User: The target is the SIRV coat protein, with this sequence: MQTNVPKFTAVAEQVSAVLSQYGITGPNRAIYQGFGLKVARALNRLGGGPALVNMINGLKAYYISAFNANPTVLDAVTDIITGSPTGYVSGGSGHHHHHH

The starting design is a 69-residue minibinder: MIEELYEIFKHLSLTELKEVYEIFSRIDKGDISGPMVQEYIPFAKHFGIKKKDLKDVLKLLERLIKEKQ

In silico complex, binder last:
Amino acid sequence: MQTNVPKFTAVAEQVSAVLSQYGITGPNRAIYQGFGLKVARALNRLGGGPALVNMINGLKAYYISAFNANPTVLDAVTDIITGSPTGYVSGGSGHHHHHH
Amino acid sequence: MIEELYEIFKHLSLTELKEVYEIFSRIDKGDISGPMVQEYIPFAKHFGIKKKDLKDVLKLLERLIKEKQ
């Protein structure tokens, strides 16, 4: 079975930068990185559509409930991984990928 | 399990890795005091980490710490 690690690896530095912008440090940073990896897994397995949305919403609810995670940070991490910004991200990667 | 943890932990700073190492070390010893240990128990379970796996997680963290020193 294909793991979801390659998708997360591709954006992990951008996720790390966003966490720093929100002041997420220490052991709490790993919790948000783990959320990002789970979102990447869901994206790789489901591709998109309502099934992906439901899975991501469930993950967000779990992280809020279990870890008191900041929903704004969870949304920002989700947007980086799925490519669907809920707002703009200044200072991201300075280069366009092939289709941008 | 270990592949996923590697990807999560490799983006942590040296200081952050040492903090996470201490948390997993406390869990391995049965020391459940403190708010971050309490959060890390369900976090570990969320990634399928069982008691028998804790030594492997500590070895992974130790390797990452040495790589950054």

How does it sit on the target?

Advisor: All the structures and effects on binding described here come from computation, not from experiment.

On the binder's first helix, E4 forms a salt bridge with target R41, while E7 and I8 lie against the target's helices. The second helix meets the target around G26 and P27. Along the third, F43 and F47 cover the area around target G34, and H46 reaches target K38, Y62 and Y63. Each trial is compared with the reference, meaning the best design so far.

User: What does I23F do in the binder's second helix?

Advisor: I23 rests against target P27. With phenylalanine there, the design ranks far lower, and no reliable binding pose emerges. A rigid aromatic ring may be too bulky to sit beside the proline.

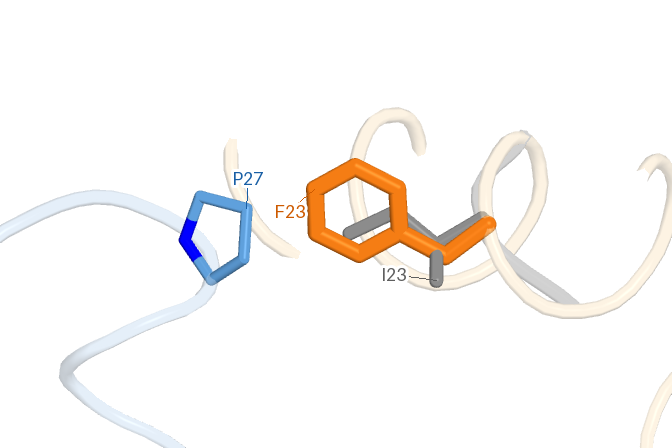
I23F near target P27, with the variant laid onto the reference pose and the old side chain in gray, the new one in orange and target residues in blue. Here and below, any dashes link polar atoms that lie close in one sampled model; the text counts only contacts that most of the models share.

User: What about reversing a charge in the first helix with E7K?

Advisor: E7 touches target V5 and F8 and hydrogen-bonds to T9. Predicted affinity is essentially unchanged, so the starting design remains the reference. Lysine keeps only the F8 contact, which suggests that the glutamate's charge and hydrogen bond contribute little.

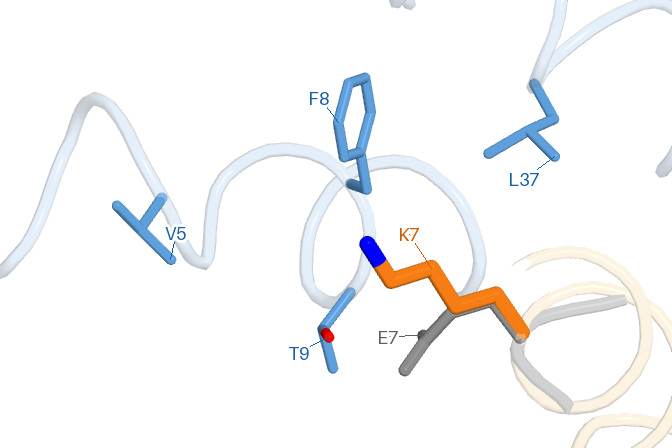
E7K with target V5, F8, T9 and L37.

User: How does I23M fare?

Advisor: This again replaces the isoleucine lying against target P27. The predicted effect is strongly negative, and the binder cannot be placed with confidence. Since flexible methionine fares like phenylalanine, the site probably suits isoleucine's compact, branched shape, and hydrophobicity alone is not enough.

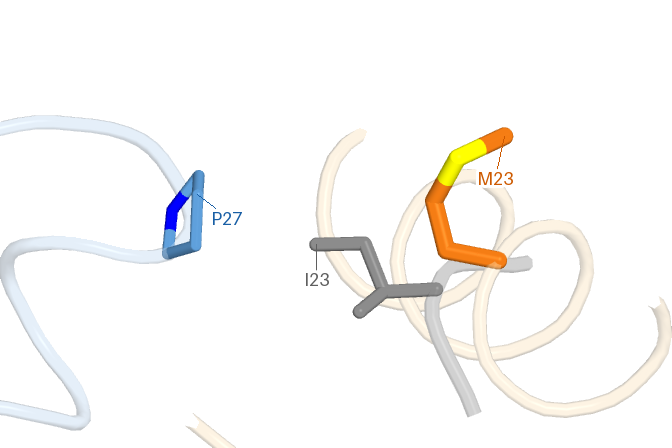
I23M beside target P27.

User: And F43E, in the third helix?

Advisor: F43 covers target A30, I31, G34 and F67. The mutant underperforms badly in silico and has no dependable pose. Glutamate would put a charge against a nonpolar patch, where shedding its water is likely to be costly.

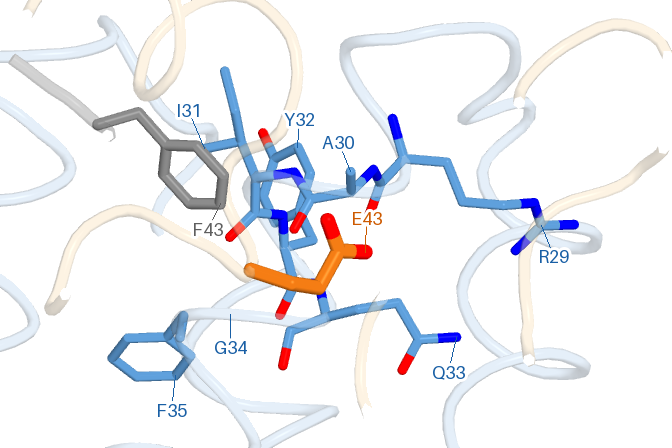
F43E laid onto the reference pose, with target residues R29 through F35.

User: What happens with F47Y, which adds only a hydroxyl?

Advisor: F47, in the third helix, lies against target G34 and K38. The modelled interface deteriorates. Tyrosine keeps those contacts, reaches target L37 and hydrogen-bonds to the backbone of G34, while binder E7 and H11 gain contact with target T9 and S16, respectively. However, binder F43 loses touch with target A30 and G34. Accommodating the hydroxyl may disturb packing that is worth more than the additions.

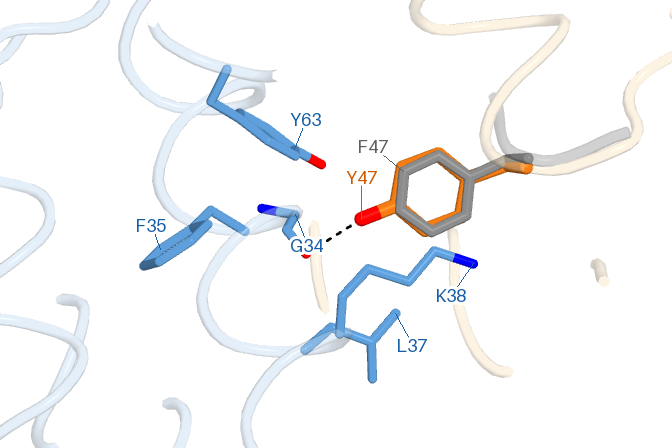
F47Y among target G34, F35, L37, K38 and Y63.

User: What does I8Y do?

Advisor: I8, in the first helix, nestles among target A30, Q33, G34 and L37. Predicted affinity falls sharply. There is no trustworthy pose to inspect, but the shallow space over the target's alanine and glycine may not hold a long aromatic side chain with a polar tip.

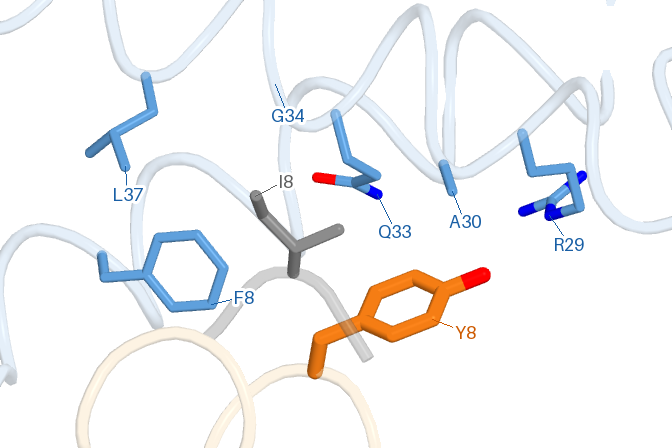
I8Y with target F8, R29, A30, Q33, G34 and L37.

User: How about K10H, on the same helix?

Advisor: K10 only grazes target T9. The mutant ranks about level with the reference and is not kept. Histidine makes no lasting contact with the target, so there seems to have been little to lose.

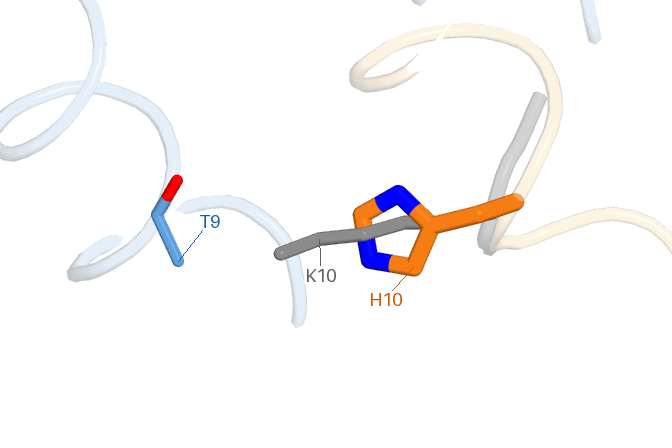
K10H near target T9.

User: What comes of H46W?

Advisor: H46, in the third helix, contacts target K38, Y62 and Y63, hydrogen-bonding to Y63 and, through its own backbone, to K38. The predicted effect is negative. Tryptophan touches target K38, L59 and Y62, but the hydrogen bonds and the Y63 contact disappear, and binder F43 loses target G34. The larger ring apparently cannot make up for histidine's polar fit.

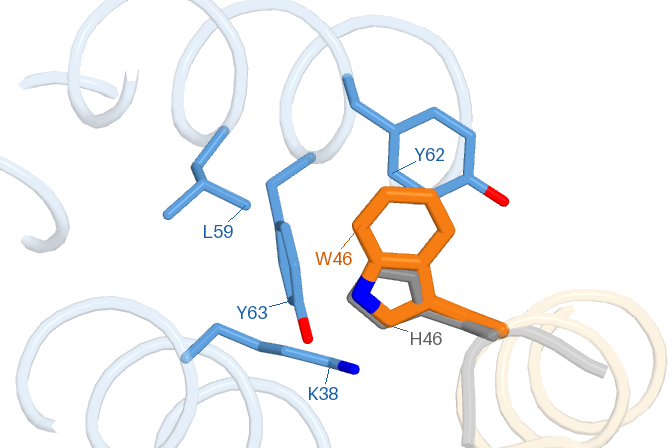
H46W with target K38, L59, Y62 and Y63.

User: What if the mutation is F43V?

Advisor: This removes the ring that spans target A30, I31, G34 and F67. The design ranks far below the reference, with no convincing bound arrangement. Valine is nonpolar, so charge cannot be the whole explanation at this position. Both valine and glutamate lack phenylalanine's broad, flat surface, which is probably what the patch needs.

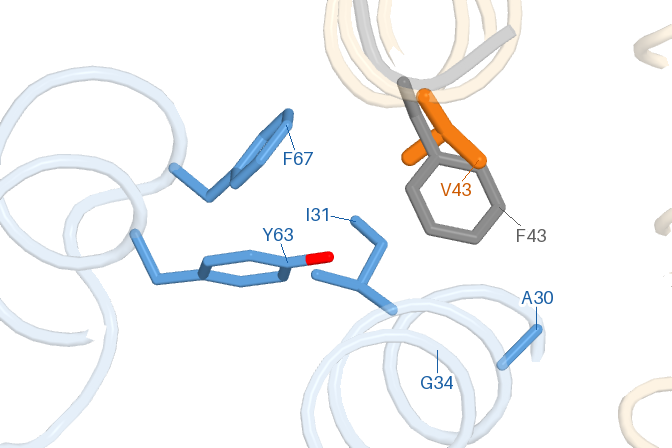
F43V laid onto the reference pose, with target A30, I31, G34, Y63 and F67.

User: What does shortening a side chain with E4D do?

Advisor: E4, in the first helix, touches target L37 and pairs with R41. Predicted affinity rises, and this design becomes the reference. Aspartate keeps both the L37 contact and the salt bridge, so the contacts do not explain the gain. Possibly a shorter side chain gives up less freedom in holding the same charge pair.

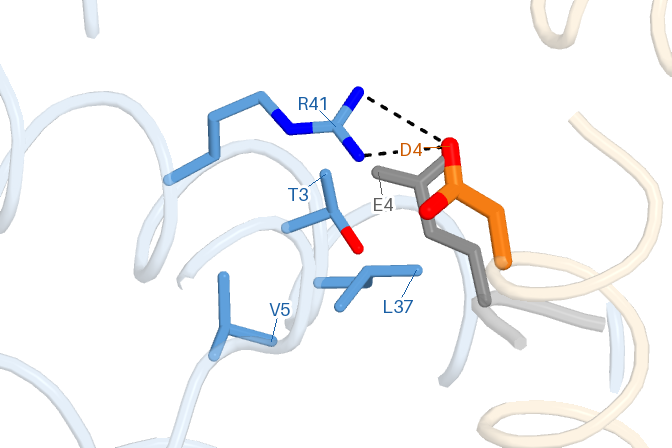
E4D with target T3, V5, L37 and R41.

User: And the charge reversal E39K?

Advisor: E39, in the third helix, leans on target F67. The mutant outperforms the reference in silico, so E39K is carried forward with E4D. Lysine still meets F67, adds contact with target I31, and hydrogen-bonds to target N28 and the backbone of F67. Its hydrocarbon stem likely suits the nonpolar residues, while its amino group donates hydrogen bonds that glutamate cannot.

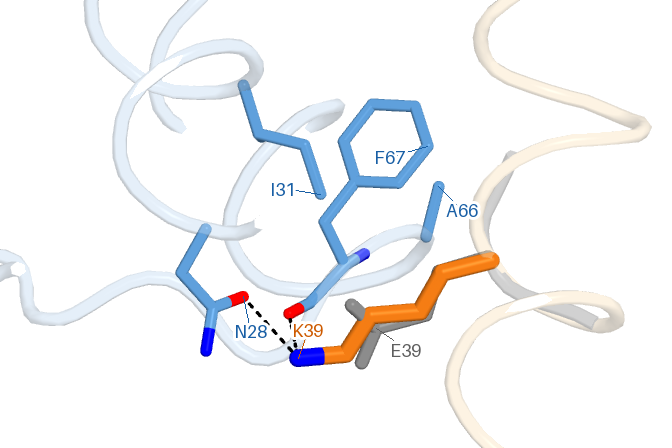
E39K with target N28, I31, A66 and F67.

User: What about Y40F, next door?

Advisor: Y40 sits against target P27 and I31 and hydrogen-bonds to the P27 backbone. The predicted effect is neutral, and tyrosine stays. Phenylalanine loses the hydrogen bond but keeps the packing and adds target A30, while binder E16 settles against target R29. Either these changes offset each other or the hydroxyl matters little.

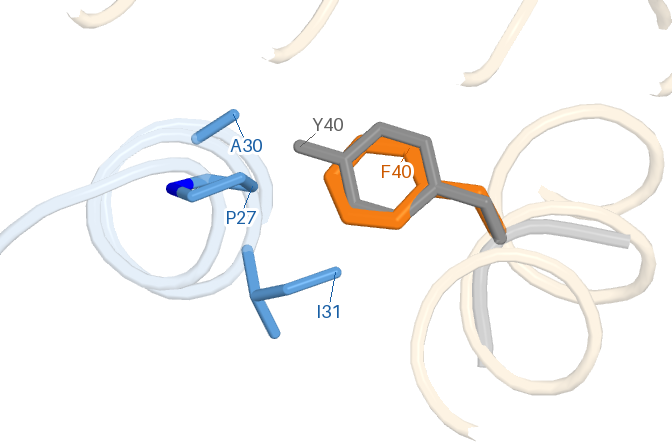
Y40F with target P27, A30 and I31.

User: How does K59R fare in the fourth helix?

Advisor: K59 has no persistent contact with the target. The ranking hardly moves, and the reference stands. Arginine also stays clear of the target, as might be expected of a like-charged swap away from the interface.

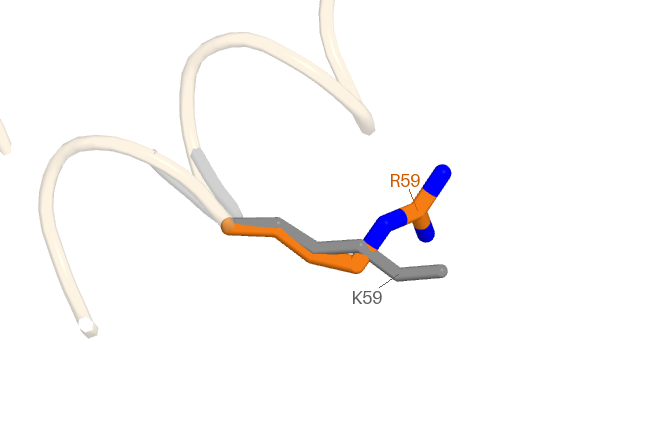
K59R, with no target residue close enough to be drawn.

User: And K52R?

Advisor: K52, also in the fourth helix, has no regular partner on the target. Predicted affinity holds steady, so the mutation is not adopted. Arginine finds no partner either. Binder E16 gains packing against target R29, evidently to little effect.

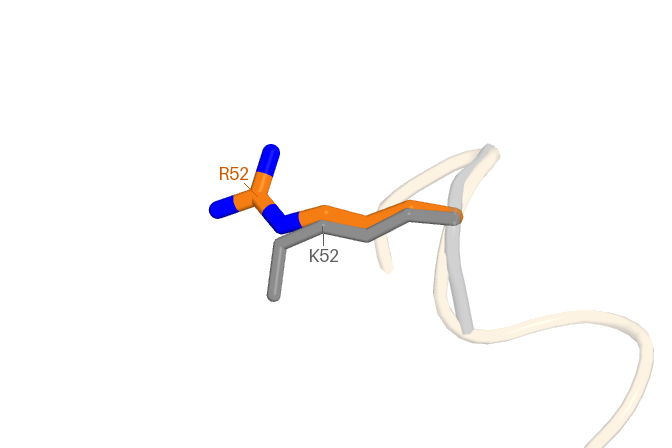
K52R, with no target residue within drawing range.

User: What does E7I do?

Advisor: In the current reference, binder E7 only brushes target F8 and T9. The modelled interface improves, making E4D+E39K+E7I the reference. Isoleucine lies against target F8 and L37. Nearby, binder E3 and Y6 now meet target V5, and binder K10 meets target T9. In the second helix, E16 loses its salt bridge to target R29, and V20 loses target P27.

Since lysine made no difference at this position, the gain plausibly comes from matching a nonpolar surface with a nonpolar side chain, which may seat the first helix more closely.

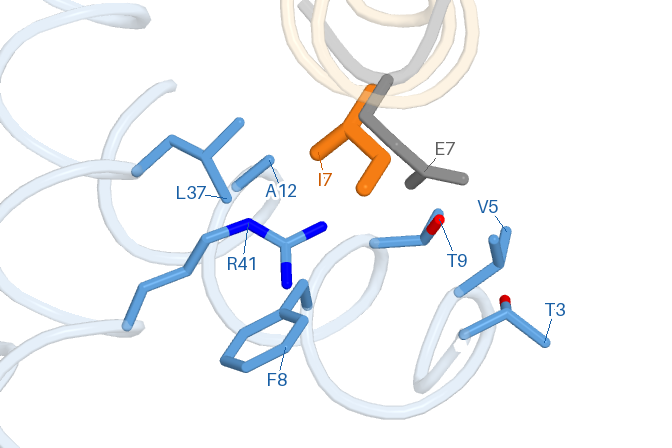
E7I with target T3, V5, F8, T9, A12, L37 and R41.

User: What happens with E3S?

Advisor: E3, in the first helix, now rests on target V5. The mutant performs on a par with the reference in silico and is not retained. Serine loses V5 and just skims target Q2, suggesting that this contact at the edge is dispensable.

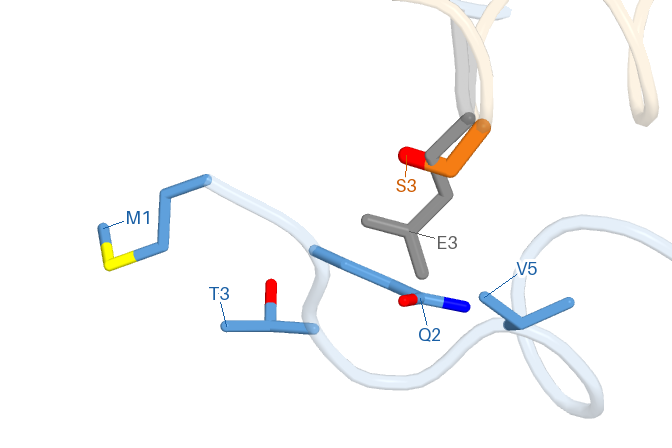
E3S with target M1, Q2, T3 and V5.

User: What about M1E, at the binder's N-terminus?

Advisor: Binder M1 lies in a loop with no sustained target contact. The design ranks about the same, leaving the reference unchanged. Glutamate does not engage the target either, which probably explains the tolerance.

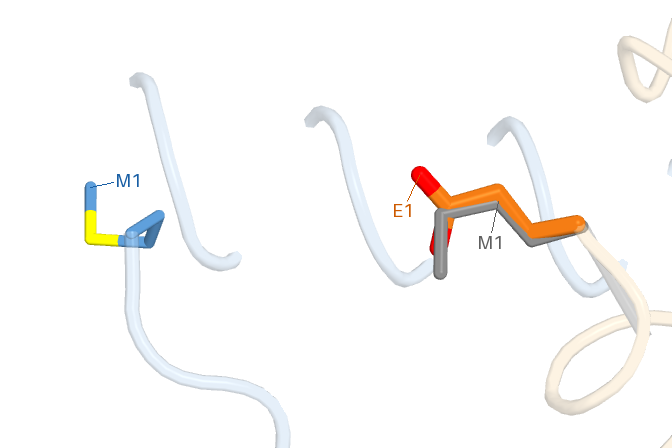
Binder mutation M1E beside the target's own M1.

User: Which design is best overall?

Advisor: E4D+E7I+E39K ranks far higher than the starting design, and its interface is predicted with confidence. Its sequence is: MIEDLYIIFKHLSLTELKEVYEIFSRIDKGDISGPMVQKYIPFAKHFGIKKKDLKDVLKLLERLIKEKQ

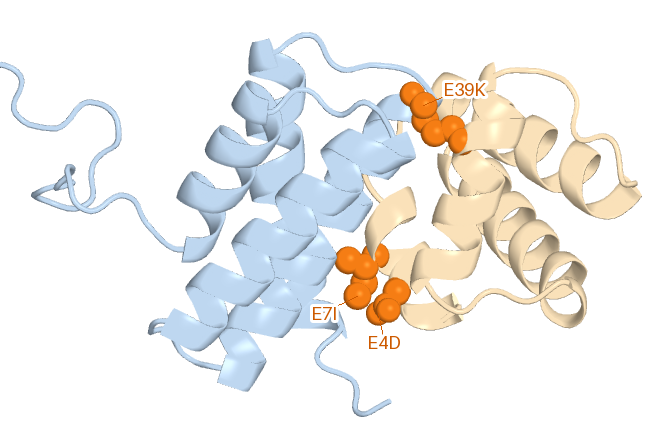
The whole final complex, with the target in pale blue, the binder in pale orange and the side chains changed by E4D+E7I+E39K as orange spheres.

User: So what does this target want from a binder?

Advisor: The predictions favor a closely fitted nonpolar core: binder I8 and F43 over the target helix around A30 and G34, F47 beside them, and I23 against target P27. Shape appears to matter as much as hydrophobicity, with compact, branched side chains preferred at 8 and 23 and plain phenyl rings at 43 and 47.

Around that core, they favor a short acid at binder position 4 for target R41, a branched hydrophobe at 7 for target F8 and L37, lysine at 39 for target N28 and F67, and histidine at 46 for target K38 and Y63. Either tyrosine or phenylalanine serves at 40, and the mutations tried at 1, 3, 10, 52 and 59 make little predicted difference.

They argue against longer or bulkier side chains at 8 and 23, removing the ring at 43, tryptophan at 46 and a hydroxyl at 47. New contacts that come at the expense of binder F43's packing look like a poor trade.